# Designing a nanobody against 4a-hydroxytetrahydrobiopterin dehydratase

The target is 4a-hydroxytetrahydrobiopterin dehydratase from Sphingomonas.

Target sequence: MDIPDGWAASADGKAIDKSFAFADFSEAFGFLTRVAMHAEKIDHHPEFTSVWNKVDFRLTSHDASGVTDRDAALARAIDKLAGQ

Starting nanobody, numbered sequentially along its chain: QVQLVESGGGLVQAGGSLRLSCAASRRTSSIQIMAWFRQAPGKEREFVAKINWYRGSTTYGDSVKGRFTISRDKGKNTVYLQMDSLKPEDTAVYYCAATETYLTTNDEDFFDYWGQGTQVTVSS

A model of the two together, with the target as the first chain:
């Protein structure tokens, strides 16, 4: 399982995290909305915090008590949607 | 905790070239963006260039576009600023900056780590 570049393992190793900041709330929310639509399509959903122009993600697979290929796939999709 | 150390500043004649380096500490695995800013005496700090640490994509301030090139060497945890066709207006203290957040903006307020700066002086 390859963790995408720029995602960091949580302290307990059970999740991967990444933070994104945009020009304003509208851009951050639009980004988050596109992530939500993708997450629903693949039936794998992130934990997130959205404050003003910043979105913080935490990805984990609760049924596996840790990080799986599904988290890595979602991480790659989030990166692509952010314009990476 | 990321520590940034700039080097390569100095005095150069107009039309000349200079290359700045910024070495980051070994704890750089979380860095997303590295950038250069500059500040001339009596002026506000100005964005010069940034590079996405992982993808290598770059963004430049309008006043330096076409003359300056930012690059990085991930193996050395170092970012560079190649400055060509230097003008007296480029005279400033140049600061290296870094953030652990992916940014779509050039606002200095989103950069978490800053070097002490290195002086570049371009003489006529």
């Amino acid at each position: 399982m390859d963790i995408p570049d720029g995602w960091a393992a949580s302290a307990d190793g059970k999740a991967i995290d990444k933070s994104f900041a945009f020009a304003d709330f509208s851009e951050a929310f639009g980004f988050l909305t596109r992530v939500a639509m993708h997450a629903e399509k693949i039936d794998h959903h992130p934990e997130f915090t959205s404050v003003w122009n910043k979105v913080d993600f935490r990805l984990t697979s609760h049924d596996a008590s840790g990080v799986t290929d599904r988290d890595a796939a979602l991480a790659r999709a989030i990166d692509k949607l952010a314009g990476q | 905790q990321v520590q940034l150390v700039e080097s390569g500043g100095g005095l150069v004649q107009a039309g000349g070239s200079l290359r700045l380096s910024c070495a980051a500490s070994r704890r750089t695995s979380s860095i997303q963006i590295m950038a250069w800013f500059r500040q001339a005496p009596g002026k506000e700090r100005e964005f010069v260039a940034k590079i996405n640490w992982y993808r290598g994509s770059t963004t430049y301030g309008d006043s330096v576009k076409g003359r300056f090139t930012i690059s990085r060497d991930k193996g050395k945890n170092t970012v560079y600023l190649q400055m060509d066709s230097l003008k007296p207006e480029d005279t400033a203290v140049y600061y290296c900056a870094a953030t652990e957040t992916y940014l779509t903006t050039n606002d200095e307020d989103f950069f978490d780590y800053w070097g002490q700066g290195t002086q570049v002086t371009v003489s006529s």

Every structure and outcome here is a computed prediction, with nothing measured in a lab.

## Step 1

In the binder, Arg55 changes to Lys in CDR2 and Tyr102 to Phe in CDR3. The starting design has no reliable placement on the target, so its contacts are unknown. The variant is expected to be a weaker binder, and the start remains the working design. Positive charge and an aromatic ring both survive, but the variant is also unplaced, leaving the loss unexplained.

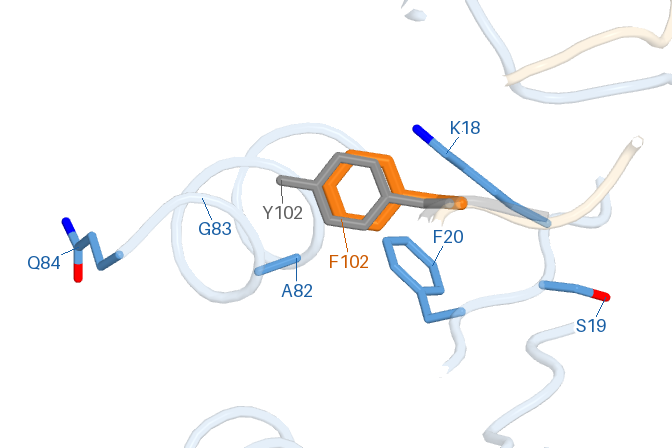
Tyr102 to Phe, with the old side chain gray, the new one orange, and target residues including Phe20, Ala82 and Gln84 blue. Each close-up shows one of several predicted models, with close polar atoms joined by dashes; the text follows the consensus of the predictions, so the two can differ.

## Step 2

Two CDR3 residues with unknown partners change, Leu103 to Ile and Phe110 to Val. A weaker binder is expected. Both new side chains branch close to the backbone, but no dependable contacts show whether that matters.

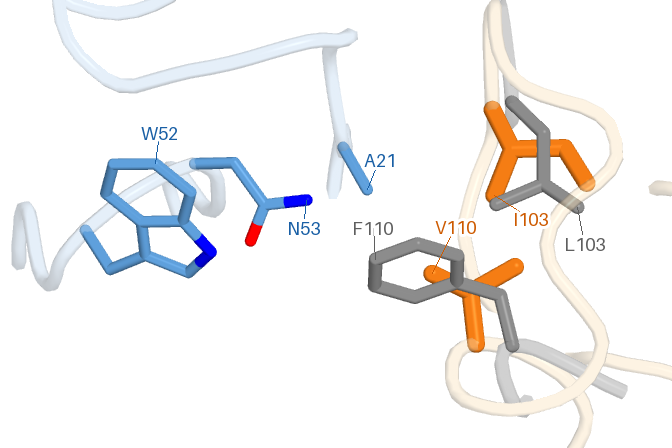
Leu103 to Ile and Phe110 to Val, with target Ala21, Trp52 and Asn53.

## Step 3

Binder Tyr102, its contacts undefined, changes to Ser alone. Predicted binding weakens. The complex remains uncertain, so a role for the lost ring is only a guess.

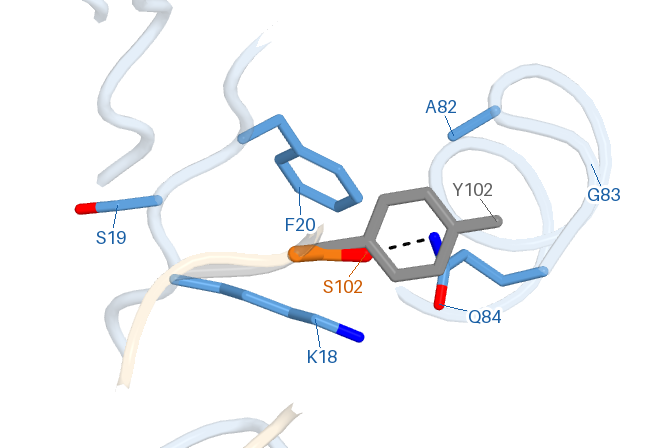
Tyr102 to Ser, with target Phe20, Ala82 and Gln84.

## Step 4

Tyr54 changes to Asn in CDR2 and Thr104 to Phe in CDR3, neither with known partners. This is expected to give a weaker binder. One loop loses a ring and the other gains one, with no trustworthy placement to explain the result.

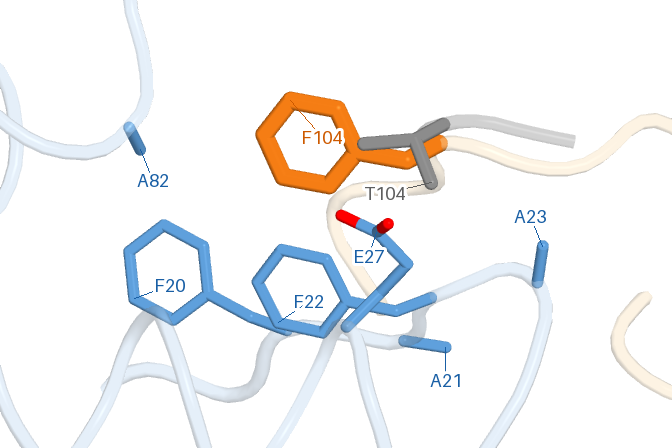
Thr104 to Phe, with target Ala21, Phe22 and Glu27.

## Step 5

In CDR3, where contacts are still unknown, Thr101 changes to Asp and Thr104 to Ile. The prediction is a weaker binder. Two hydroxyl-bearing side chains give way to a charged one and a hydrophobic one, but no clear interface emerges to interpret.

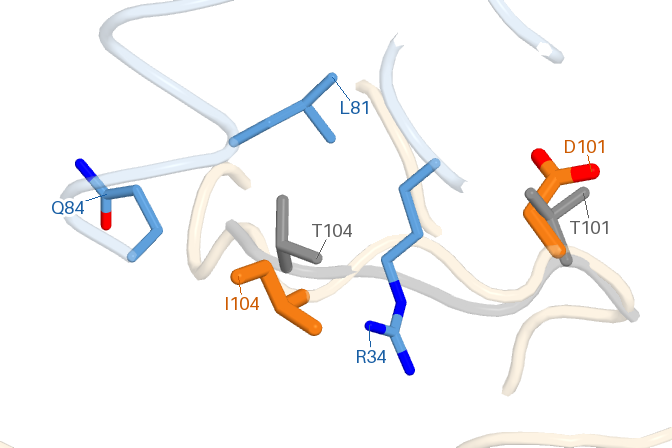
Thr101 to Asp and Thr104 to Ile, with the old binder overlaid on the new pose beside target Arg34, Leu81 and Gln84.

## Step 6

Gln32 changes to Asn in CDR1 and Arg55 to Lys in CDR2, both without established contacts. The variant is expected to be a stronger binder and becomes the working design.

The nanobody now has a credible placement. Its Asn32 hydrogen-bonds to the backbone of target Gly6, and its Lys55 rests against target Gln84. A shorter amide may suit a close approach to glycine, although neither change can be credited alone.

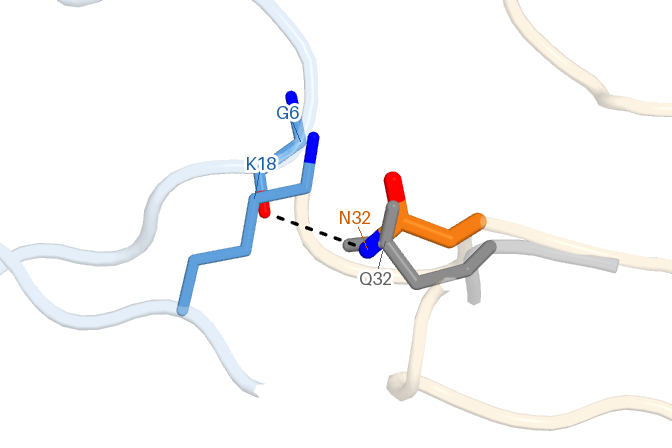
Gln32 to Asn, with target Gly6 and Lys18.

## Step 7

CDR3 Leu103, which only grazes target Ala21, changes to Tyr. A much weaker binder is expected, and the placement becomes unreliable. Perhaps the larger ring crowds the target or reshapes the loop, as the slight original contact hardly explains such a loss.

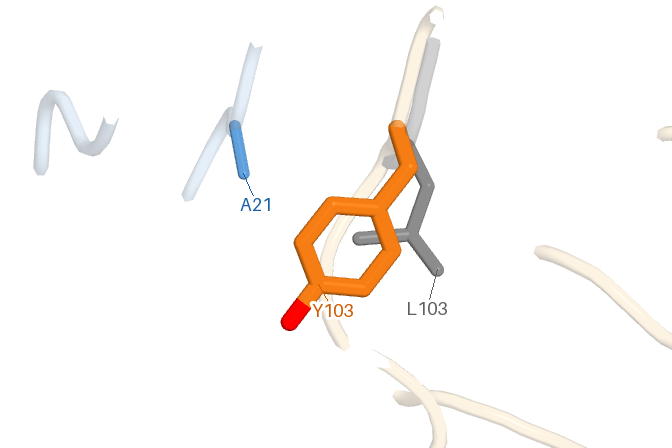
Leu103 to Tyr, with target Ala21.

## Step 8

The binder's Tyr102 changes to Leu and Leu103 to Trp. Tyr102 forms backbone-to-backbone hydrogen bonds with target Ser19 and Ala21 and nestles against target Phe20, Ala82 and Gln84, while Leu103 brushes that same Ala21.

Expected binding is far weaker, with no dependable contacts left. Leucine may fill the ring's space poorly, or tryptophan may be too bulky at 103.

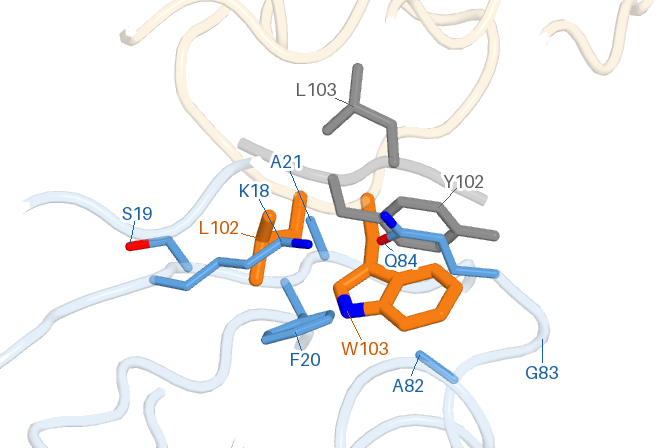
Tyr102 to Leu and Leu103 to Trp, overlaid on the earlier pose with target Ser19, Phe20, Ala21 and Ala82.

## Step 9

Ser29 changes to Tyr in CDR1, together with Leu103 to Tyr. The old residues lightly touch target Gly6 and Ala21, respectively. The pair is expected to make a much weaker binder, and its position is unresolved. Tyr103 alone does similar damage in step 7, so Tyr29 cannot be judged beyond offering no rescue.

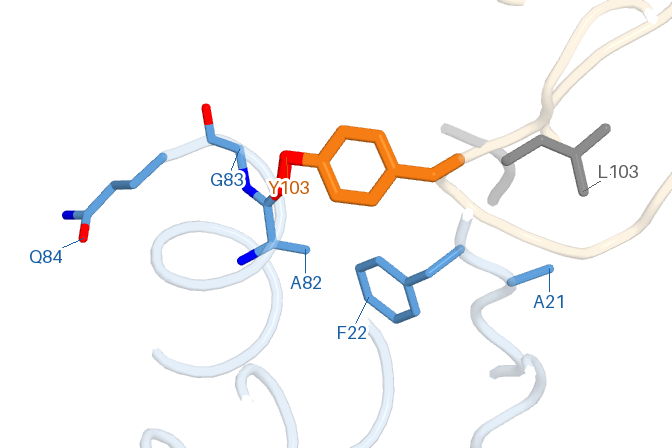
Leu103 to Tyr, with target Ala21, Phe22 and Ala82.

## Step 10

Binder Ser29, skimming target Gly6, changes to Arg, and binder Thr101, lying against target Ser19 and Phe20, changes to Ser. Predicted binding falls sharply, and the interface is no longer well defined. Threonine's methyl group may help it fit the target strand, or arginine may be too large at 29.

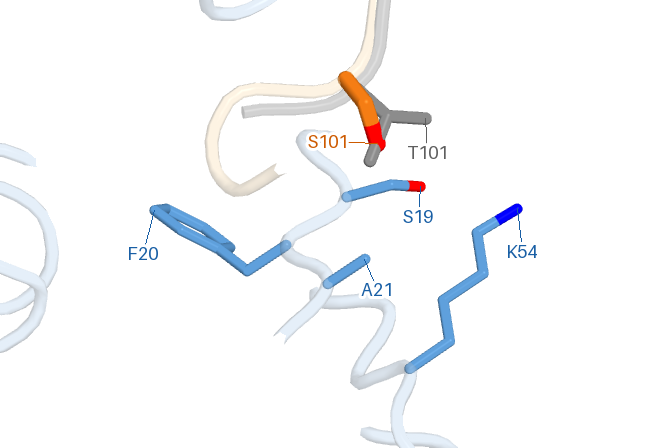
Thr101 to Ser, overlaid on the earlier pose with target Ser19, Phe20 and Ala21.

## Step 11

CDR2 Lys55, which leans on target Gln84, changes to Thr. This alone is expected to yield a far weaker binder. No reliable placement remains, plausibly because a short, branched side chain cannot reach as far as lysine.

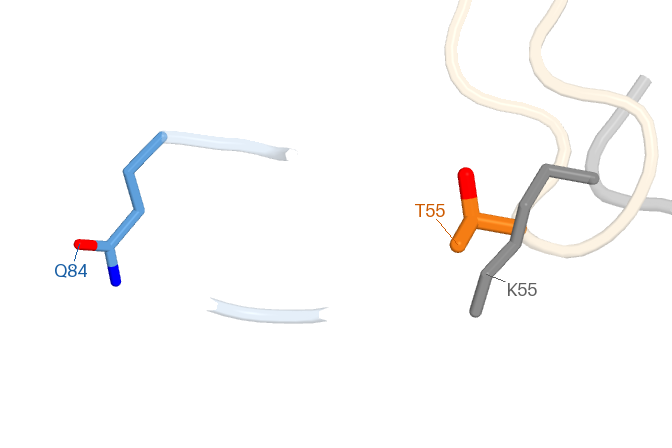
Lys55 to Thr, with target Gln84.

## Step 12

CDR1 Ser30, in faint contact with target Gly6 and Ala8, changes to Lys. Binder Tyr102, bonded to the target strand and seated against target Phe20, Ala82 and Gln84, changes to Ser. A much weaker binder is predicted, with uncertain contacts. Serine could still make backbone bonds, so the missing ring is a reasonable suspect, as in step 3, though Lys30 may contribute.

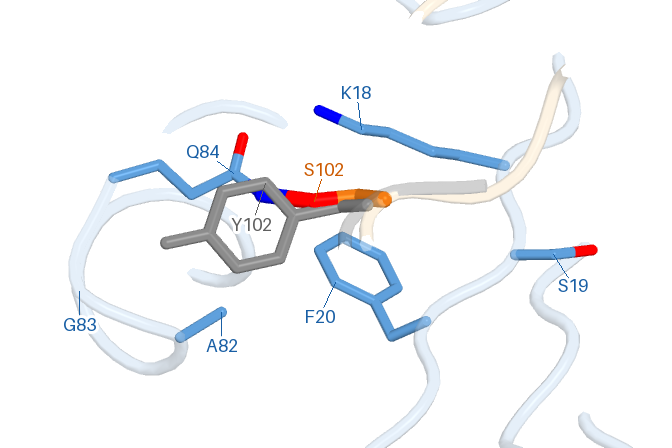
Tyr102 to Ser, with target Ser19, Phe20, Ala82 and Gln84.

## Step 13

In CDR2, Asn52 changes to Pro and Tyr54 to Asp. Asn52 just reaches target Gln84, while Tyr54 covers target Asp5 and Gly6. The variant is expected to bind far more weakly and cannot be placed reliably. The new aspartate may repel target Asp5, and proline may distort the loop.

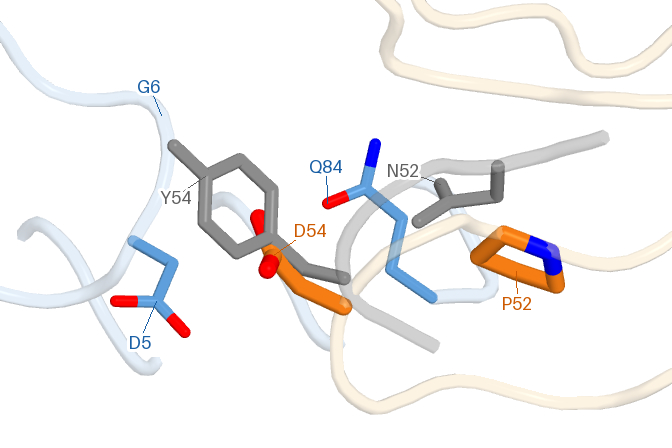
Asn52 to Pro and Tyr54 to Asp, with target Asp5, Gly6 and Gln84.

## Step 14

Binder Tyr54 changes to Asn and Tyr102 to Thr. The first lies against target Asp5 and Gly6, the second against target Phe20, Ala82 and Gln84. The expected result is a much weaker binder, without a settled interface. Small polar groups probably cannot replace the broad surface of one or both rings.

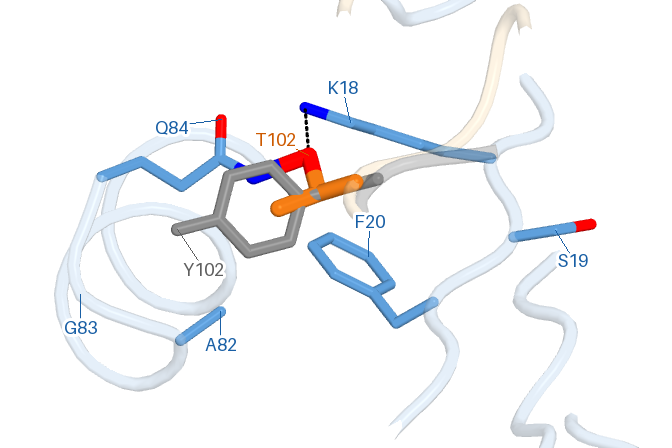
Tyr102 to Thr, with target Phe20, Ala82 and Gln84.

## Step 15

Binder Lys55, against target Gln84, changes to Gly, and CDR3 Thr105, against target Phe22 and Ala23, changes to Tyr. Binding is predicted to be far weaker, and the placement turns doubtful. Losing lysine's reach could suffice, given step 11, so the effect of Tyr105 stays open.

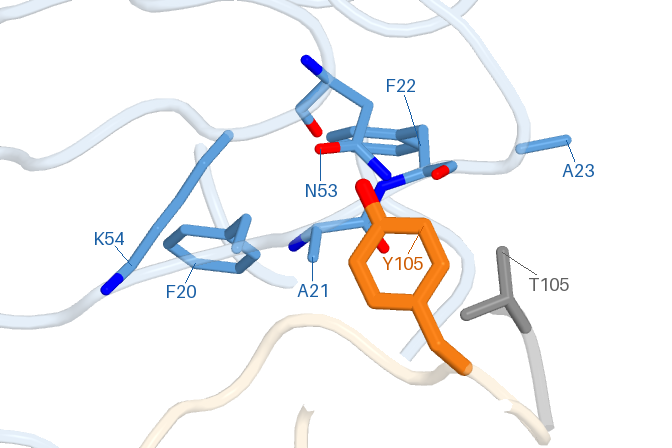
Thr105 to Tyr, overlaid on the earlier pose with target Ala21, Phe22 and Ala23.

## Step 16

Thr99, a CDR3 residue with no persistent target contact, changes to Ser. The variant is expected to be a much stronger binder, and Ser99 joins the working design. Serine makes no lasting contact either, so contacts do not explain the gain. Removing a methyl group near the loop's base may help CDR3 adopt a suitable shape.

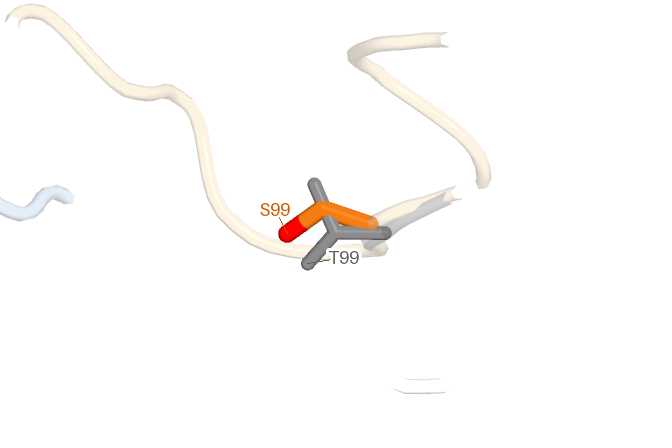
Thr99 to Ser, with no target residue near enough to draw.

## Step 17

In CDR3, Glu100 changes to Arg and Thr104 to Lys. Glu100 has no regular partner on the target, whereas Thr104 shares a backbone-to-backbone hydrogen bond with target Ala21 and touches target Phe22. A stronger binder is expected, and both changes enter the working design.

Lys104 keeps those contacts, and Arg100 gains none. The added positive charge might complement acidic target residues such as Glu27, but no salt bridge appears, and the two changes cannot be separated.

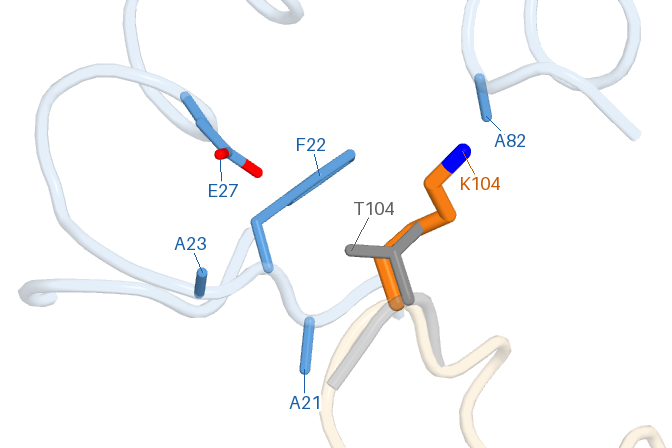
Thr104 to Lys, with target Ala21, Phe22 and Glu27.

## Step 18

CDR2 Ser57, without a consistent target contact, changes to Thr. Binder Tyr102, which pairs with target Ser19 and Ala21 and sits against target Phe20, Ala82 and Gln84, changes to Phe. Expected binding is about the same, so the working design stands. Thr57 finds no steady partner, and Phe102 preserves the tyrosine's contacts, suggesting that the ring is enough.

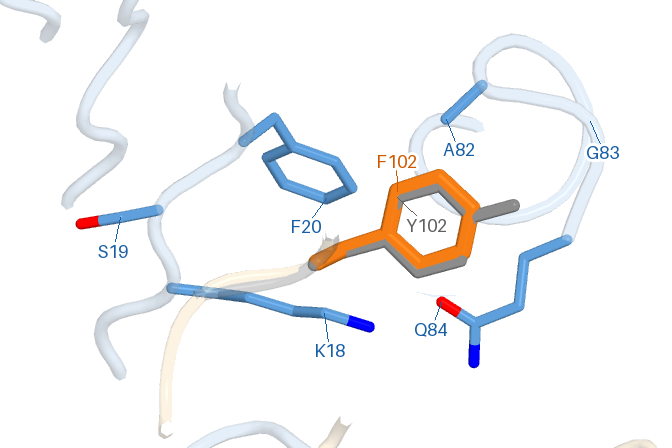
Tyr102 to Phe, with target Ser19, Phe20, Ala82 and Gln84.

## Step 19

Binder Tyr102, with the same partners, changes to Phe alone. The variant is expected to be a comparable binder and is not adopted. Phe102 retains the local contacts, although a backbone hydrogen bond between binder Ser29 and target Gly6 is lost elsewhere. The hydroxyl appears dispensable in this design.

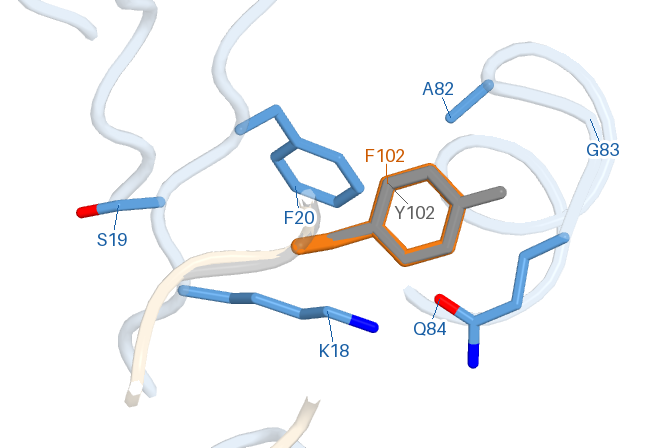
Tyr102 to Phe, with target Phe20, Ala82 and Gln84.

## What this target wants from a binder

The best design overall comes from step 17 and carries Gln32 to Asn, Arg55 to Lys, Thr99 to Ser, Glu100 to Arg and Thr104 to Lys. It is expected to be a much stronger binder than the start, and its interface is modelled with confidence.

Final sequence: QVQLVESGGGLVQAGGSLRLSCAASRRTSSINIMAWFRQAPGKEREFVAKINWYKGSTTYGDSVKGRFTISRDKGKNTVYLQMDSLKPEDTAVYYCAASRTYLKTNDEDFFDYWGQGTQVTVSS

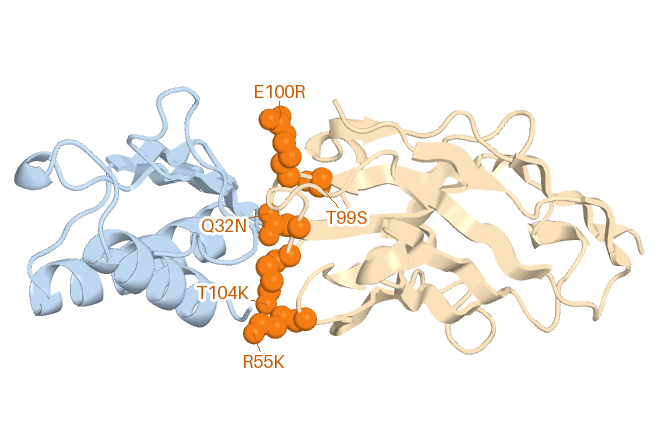
The final complex, with the target pale blue, the binder pale orange, and side chains that differ from the start as orange spheres.

The predictions favor a CDR3 that pairs with the target strand, using the backbone of binder residue 102 to bond with target Ser19 and Ala21, and that of 104 with Ala21. Position 102 suits an aromatic ring, Tyr or Phe, against target Phe20, Ala82 and Gln84. Binder Thr101 and Thr105 line the target from Ser19 to Phe22, and binder Phe110 meets target Ala21, Asn53 and Lys54. Also favored in this loop are a small Ser99 and, tested only together, Arg100 and Lys104.

In the other binder loops, the Ser29 backbone and Asn32 hydrogen-bond to target Gly6, and Asn32 also bonds to target Lys18. Binder Tyr54 supplies a ring against target Asp5 and Gly6, and binder Lys55 a long side chain against target Gln84.

The predictions disfavor small polar residues at binder position 102, bulky aromatics at 103 and short side chains at 55. Removing the ring at 54 also looks risky, though that evidence comes only from paired changes.